Designing a small helical binder against RuvC

The site on RuvC, a bacterial enzyme that cleaves Holliday junctions, posed a mixed chemical problem. Hydrophobic side chains on its helices lay beside charged residues, a tyrosine and exposed backbone groups, so a binder had to cover the greasy parts without stranding the polar ones.

Target sequence: MRVIGIDPGTIVCGYGIVEKGPRNTLAHIHSGEIKLKQKSTLQDRLKAVYDSLGSTIEEYSPDHLCLEKIFYHKSIRAAMTLGSVRGIVLLLAAEHNLPLFEYNSTELKMALTGYGRAEKGQVQEMVKIVLNLKTSHPKMSLDCSDALALCICHLNSMNNRM

Starting binder, 85 residues: MTEKELDELIDRFSPNLDPETRDLMERLFHAFYPLVKRSGGKPLSPGEIVEILHYQANLLRGLMSDESFEEFSEAMDRILEEFLR

Computed backbone of the complex, before any changes:
Amino acid sequence: MRVIGIDPGTIVCGYGIVEKGPRNTLAHIHSGEIKLKQKSTLQDRLKAVYDSLGSTIEEYSPDHLCLEKIFYHKSIRAAMTLGSVRGIVLLLAAEHNLPLFEYNSTELKMALTGYGRAEKGQVQEMVKIVLNLKTSHPKMSLDCSDALALCICHLNSMNNRM
Amino acid sequence: MTEKELDELIDRFSPNLDPETRDLMERLFHAFYPLVKRSGGKPLSPGEIVEILHYQANLLRGLMSDESFEEFSEAMDRILEEFLR
Repeated sequence: MRVIGIDPGTIVCGYGIVEKGPRNTLAHIHSGEIKLKQKSTLQDRLKAVYDSLGSTIEEYSPDHLCLEKIFYHKSIRAAMTLGSVRGIVLLLAAEHNLPLFEYNSTELKMALTGYGRAEKGQVQEMVKIVLNLKTSHPKMSLDCSDALALCICHLNSMNNRM
Repeated sequence: MTEKELDELIDRFSPNLDPETRDLMERLFHAFYPLVKRSGGKPLSPGEIVEILHYQANLLRGLMSDESFEEFSEAMDRILEEFLR
């Protein structure tokens, strides 16, 4: 099973693709980020998200799409922009017939570390360790690590059967 | 705990740990070393730290042979007993 995780932000949209291997190992397939340049209009930024993620979905053919739940945002403007970016992701899921799954920050921290109050740096390090990546992997940033964490959280939740 | 202290404890309790398994242990301990610090927030109890690190060790089980995982788990337990005393 291959999953795409998407971490939509107002400045950067991170994404990652993870595939389940033998003995419950998880493989990093691809990850990247879409820089939402502040000089471009909102419609141009939304088009960039749509085009980039659409091409990624077509190229890598994930089975499921994972998204972080929106919590609370400090500003109404940022929340509306984030909602617009998320709307593009929901549209892509519908167009490609991808089942959609959402996880909150506590679920990600629990799944990656066993501790719901873990720091982002601890989550990032666990993502690298679980995916057996070198500490300085050139395609991994903090925004990509959250997207990859979504993938790991989802694939691990599918393994946990009573 | 410093990298040197961890290296000394690994050498003492599991001197034959293969390099890949040792690297995983070092990264795991260093990722969670700040949890024993008291900078902001409530510190974790020794029991909570042990439970968290065992959870994380189990996430890594598929990256190791069964023999290597047994050595990893035993070494981790002894290192934690020494460090958290």

Every structure and effect described here was predicted by computer, and binding was never measured.

The starting binder engaged the site mainly through helices 2 and 3. Its L28, L59 and L60 covered a hydrophobic patch formed by target L112, M126, I129 and V130, while its L35, L44 and I52 gathered around target Y115. Binder R27, Y55 and Q56 reached the target backbone. Each variant was built on and compared with the parent sequence, meaning the best design up to that point.

1. With L28F and L59G, predicted binding was greatly reduced, and no reliable complex emerged. In the parent, L28 on helix 2 had rested against target M126, and L59 on helix 3 against target L112 and V130. Glycine removes that packing and tends to loosen a helix, while phenylalanine may have crowded the methionine. Either could have been responsible.

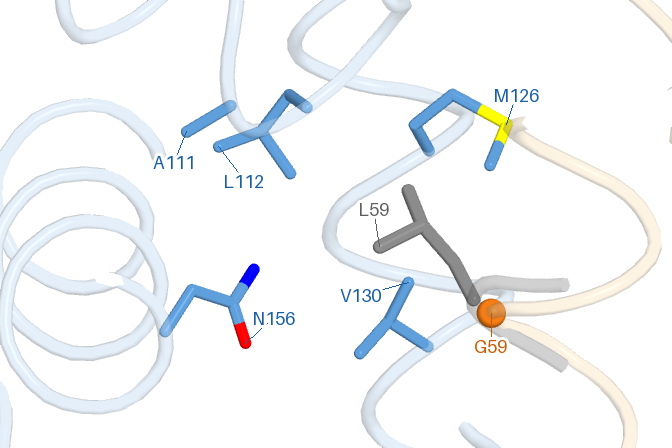
L59G near target L112, M126 and V130, with the old side chain in gray, the new one in orange and target residues in blue. Each close-up shows one of several predicted models, with close polar atoms joined by dashes; the discussion ignores those that don't recur across predictions.

2. L63S and M64E made the modelled interaction much weaker, leaving the binder without a dependable placement. L63, at the end of helix 3, had packed against target N132, and the backbone of loop residue M64 had hydrogen-bonded to target R23. Glutamate near an arginine might look attractive, but that bond had not involved the binder's side chain. Losing two hydrophobic residues may have unsettled this corner.

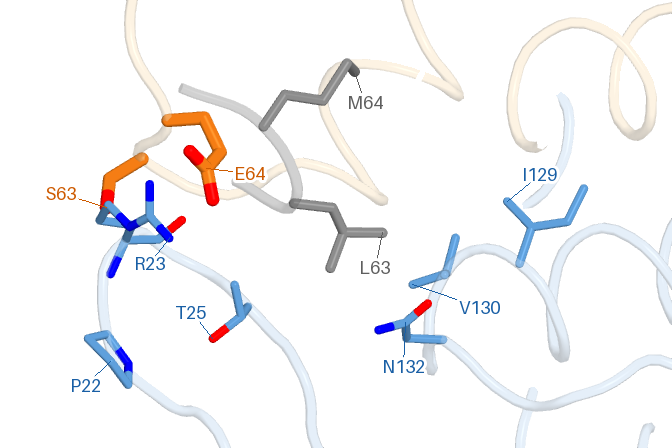
L63S and M64E, with the variant laid onto the parent's pose, near target R23, V130 and N132.

3. R27V with L60T was expected to reduce affinity sharply, and the binding mode became uncertain. R27 on helix 2 had formed a salt bridge with target E125, lain along I129 and hydrogen-bonded to the backbone of L133. Valine has neither the reach nor the polar tip for this. Threonine also brought a hydroxyl to where L60, on helix 3, had covered target I129 and V130.

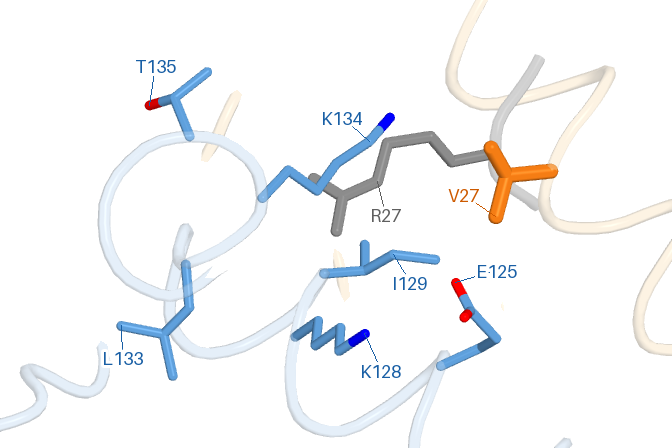
R27V beside target E125, I129 and L133.

4. For L28W and L44W, predicted binding was reduced. W28 only grazed target M126 and I129, whereas leucine had packed properly against M126. In the loop, W44 kept the contact with target Y115. Binder F32 and L63 gained packing on target Q122 and V130, respectively, but L59 lost V130 and M64 lost its bond to target R23. The larger rings apparently disturbed the fit.

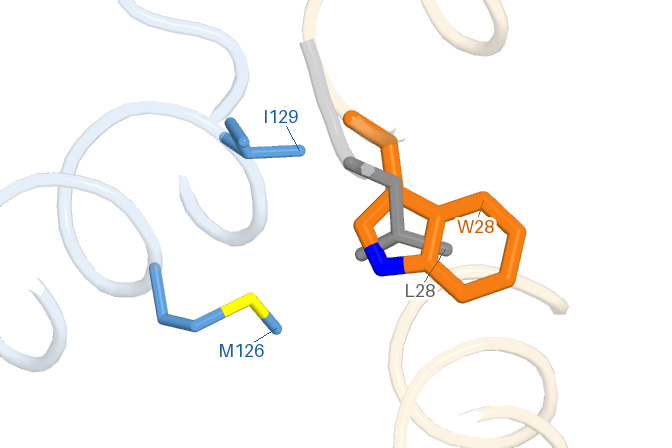
L28W next to target M126 and I129.

5. The modelled interaction became far weaker with R27Y and F32H, and no trustworthy arrangement was found. Tyrosine is long and can donate a hydrogen bond, but it lacks the charge and flexibility with which arginine had reached target E125 and L133. F32 on helix 2 had only brushed target Q122, so histidine there may have mattered more to the binder's own packing.

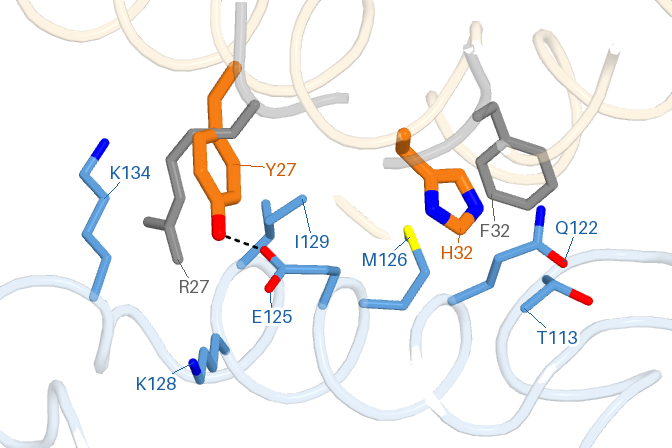
R27Y and F32H facing target Q122, E125, M126 and I129.

6. R27S and L28W together greatly reduced predicted binding, again without a credible complex. Serine was too short to replace the arginine's contacts with target E125, I129 and L133, and tryptophan displaced the leucine against target M126. Variant 4 had stayed docked with W28, which suggested that losing R27 added to the damage.

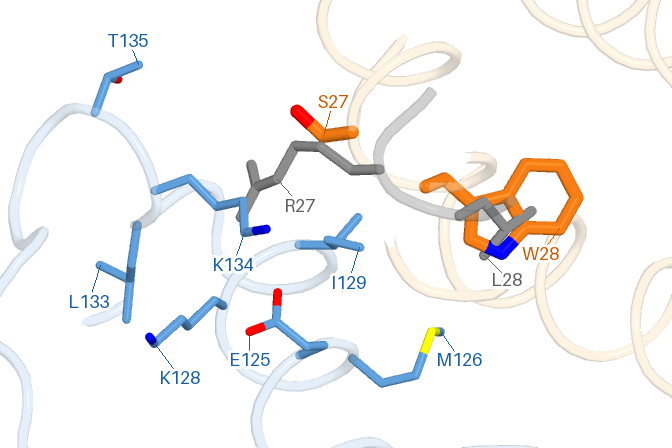
R27S and L28W near target E125, M126, I129 and L133.

7. L24F with L60K was expected to lower affinity steeply, and the binder had no well-defined position. L24 on helix 2 had been only marginally in touch with target I129, whereas L60 had sat directly on I129 and V130. Burying a lysine against those side chains would be costly, although a clash from phenylalanine could not be excluded.

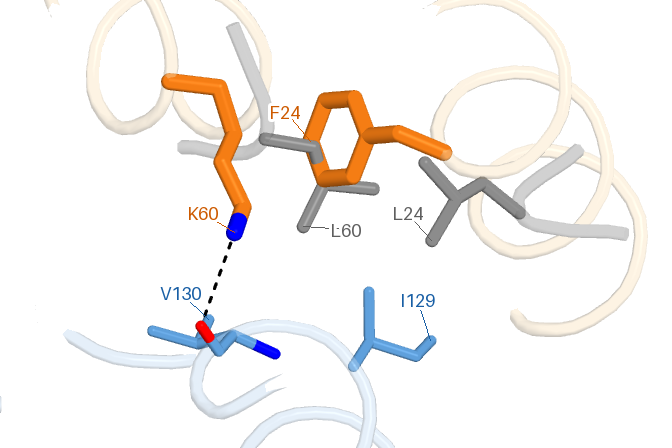
L60K and L24F beside target I129 and V130.

8. With L60I and E70R, predicted binding was improved. Isoleucine kept leucine's packing on target I129 and V130, preserving the hydrophobic character with a different branching. Position 70, on helix 4, made no persistent target contact as either glutamate or arginine. The contacts therefore did not explain the gain or assign it to either substitution. Both were carried forward in the new parent sequence.

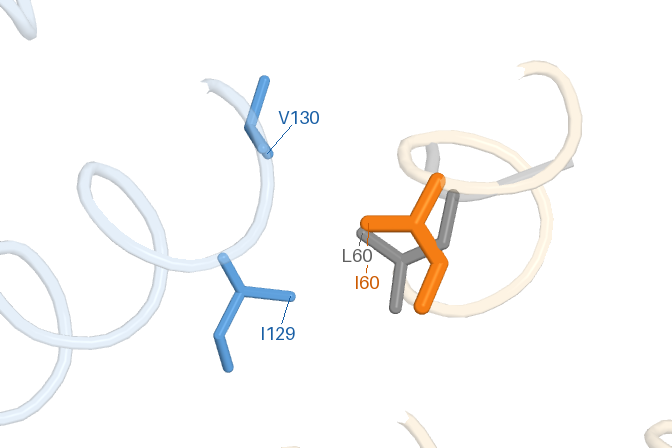
L60I against target I129 and V130.

9. K42T and S65R, both in loops, made the modelled interaction much weaker. K42 had been at the fringe of target R117, and S65 at the fringe of target R23, but neither replacement held a steady contact. The binder shifted, losing the packing of A31 on target E125 and a backbone hydrogen bond from G62 to target R23. Repulsion between the new arginine and target R23 was a possible cause.

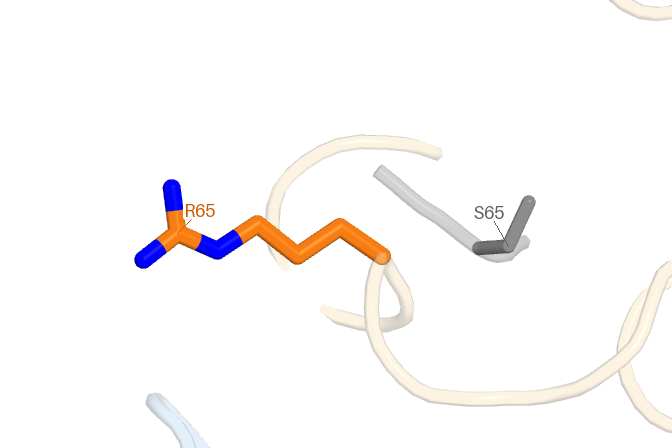
S65R, with the old binder laid onto the new pose and no target residue near enough to be drawn.

10. After P15K and Y55H, predicted binding was essentially unchanged. Loop position 15 had no lasting target contact before or after. On helix 3, histidine preserved tyrosine's hydrogen bonding to the backbone of target M110 and A111 and its packing on A111 and G114, giving up only the packing on T113. The smaller polar ring seemed adequate, but the parent was retained.

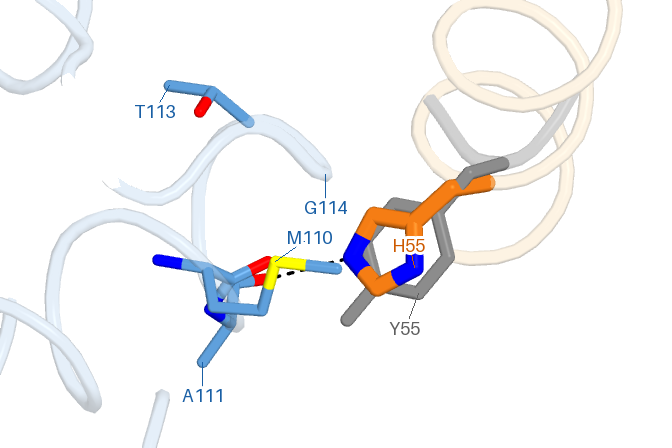
Y55H beside target M110, A111, T113 and G114.

11. L24S with R27N was expected to reduce affinity severely, and the docking became unreliable. In this parent, R27 no longer showed the salt bridge, but still lay on target I129 and bonded to the L133 backbone. Asparagine, though polar, was probably too short to do both. Serine at binder position 24 also removed hydrophobic bulk near target I129.

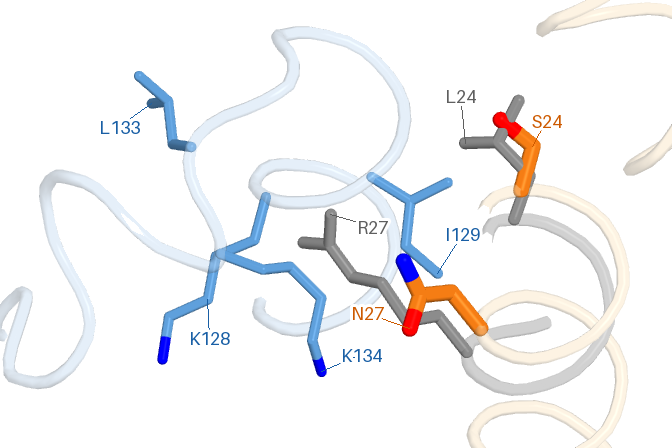
R27N and L24S near target K128, I129 and L133.

12. A31L and L63N weakened the modelled interaction. On helix 2, A31 had packed against target E125, and leucine extended this to Q122 and M126, with a backbone hydrogen bond to Q122. N63 exchanged packing on target N132 for hydrogen bonds to the backbone of I129 and V130. Binder R27 also gained a bond to target T135, and binder D66 a salt bridge with target R23. These additions did not explain the decline, which may have reflected crowding or the cost of stripping water from asparagine.

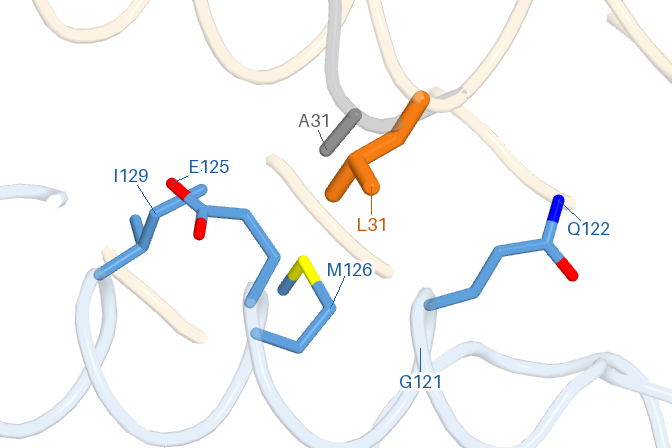
L31 from the A31L substitution, facing target Q122, E125 and M126.

13. P34D with Y55H was expected to enhance affinity. P34 on helix 2 had scarcely reached target Q122, whereas aspartate hydrogen-bonded to it through both backbone and side chain. H55 behaved as in variant 10. Binder L35 gained packing on target T113 and binder R38 formed a salt bridge with target E119, while A31 lost its packing on target E125. Since Y55H had been neutral alongside P15K, P34D was the likelier contributor, perhaps also by freeing the helix of a proline, though it was never tried alone. This variant became the parent sequence.

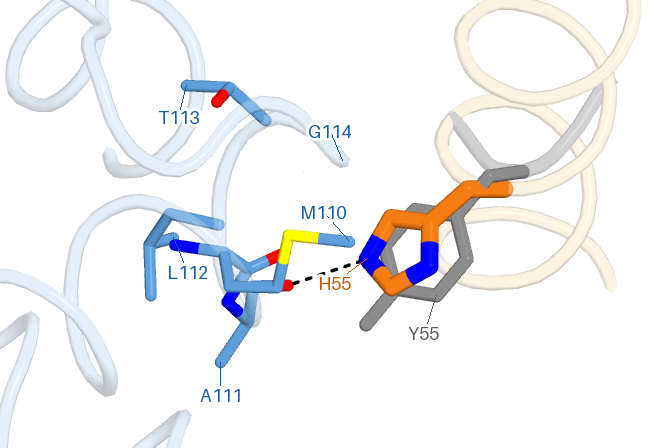
Y55H against target M110, A111, L112, T113 and G114.

14. With A31M and L44F, predicted binding was reduced. Alanine had only skimmed the target helix, while methionine packed against target Q122, E125 and M126. F44, like leucine, rested on target Y115. However, binder D34 lost its hydrogen bonding to target Q122, and L35 lost target T113. Extra bulk at position 31 may have propped helix 2 away, consistent with variant 12.

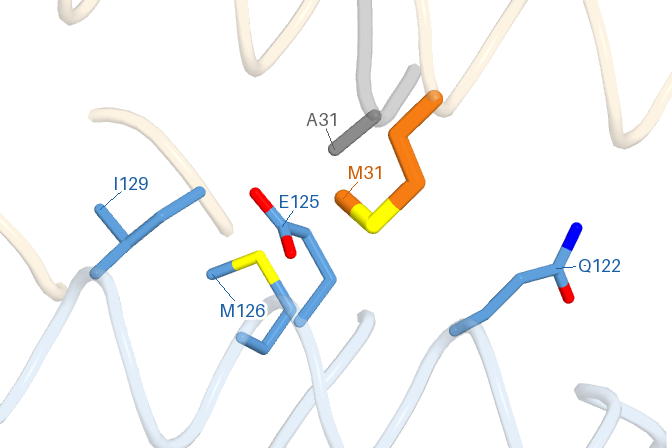
A31M near target Q122, E125, M126 and I129.

15. E20W and L63R gave a weaker modelled interaction. On helix 2, E20 had made no steady contact, and tryptophan merely brushed target N132. R63 kept the packing on N132 and added hydrogen bonds to the backbone of target L26 and V130, but binder I60 came away from target I129 and V130. The polar gains at the edge apparently did not repay the lost hydrophobic packing.

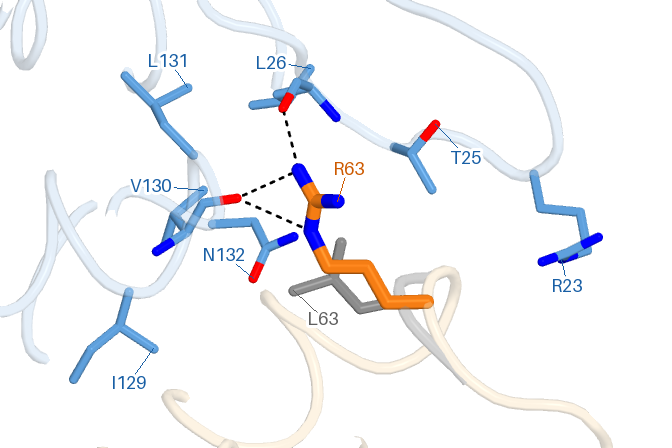
L63R among target L26, I129, V130 and N132.

The best design was variant 13, carrying P34D, Y55H, L60I and E70R. Its predicted binding was greatly improved over the start, and its interface was modelled with confidence.

Final sequence: MTEKELDELIDRFSPNLDPETRDLMERLFHAFYDLVKRSGGKPLSPGEIVEILHHQANLIRGLMSDESFREFSEAMDRILEEFLR

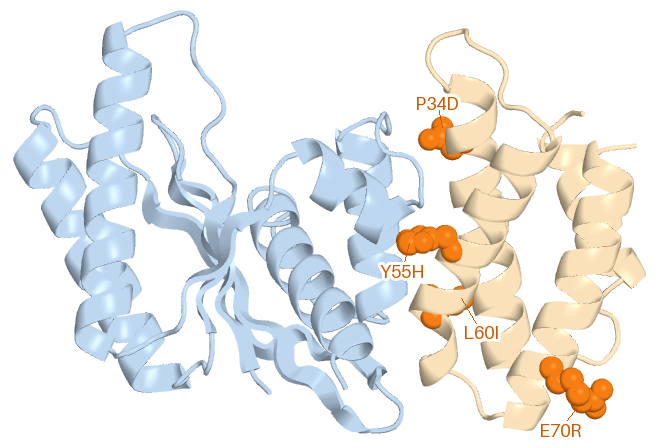
The final complex, with the target in pale blue, the binder in pale orange and side chains that differ from the start as orange spheres.

Because substitutions came in pairs, preferences at single positions remained inferences. The predictions favored medium-sized aliphatic side chains over the target's hydrophobic patch: leucine at binder positions 28 and 59, and isoleucine or leucine at 60, with leucine at 63 beside target N132. Binder L35, L44 and I52 enclosed target Y115.

Around this packing, the predictions favored arginine at 27 to span target I129 and reach the L133 backbone, aspartate at 34 for target Q122, and R38 opposite target E119. Either histidine or tyrosine at 55, together with Q56, satisfied the target backbone from M110 to T113. The changes to avoid, on this computed evidence, were replacing R27, enlarging positions 28, 31 or 44, removing the side chain at 59, and making 60 or 63 polar, even where doing so added contacts.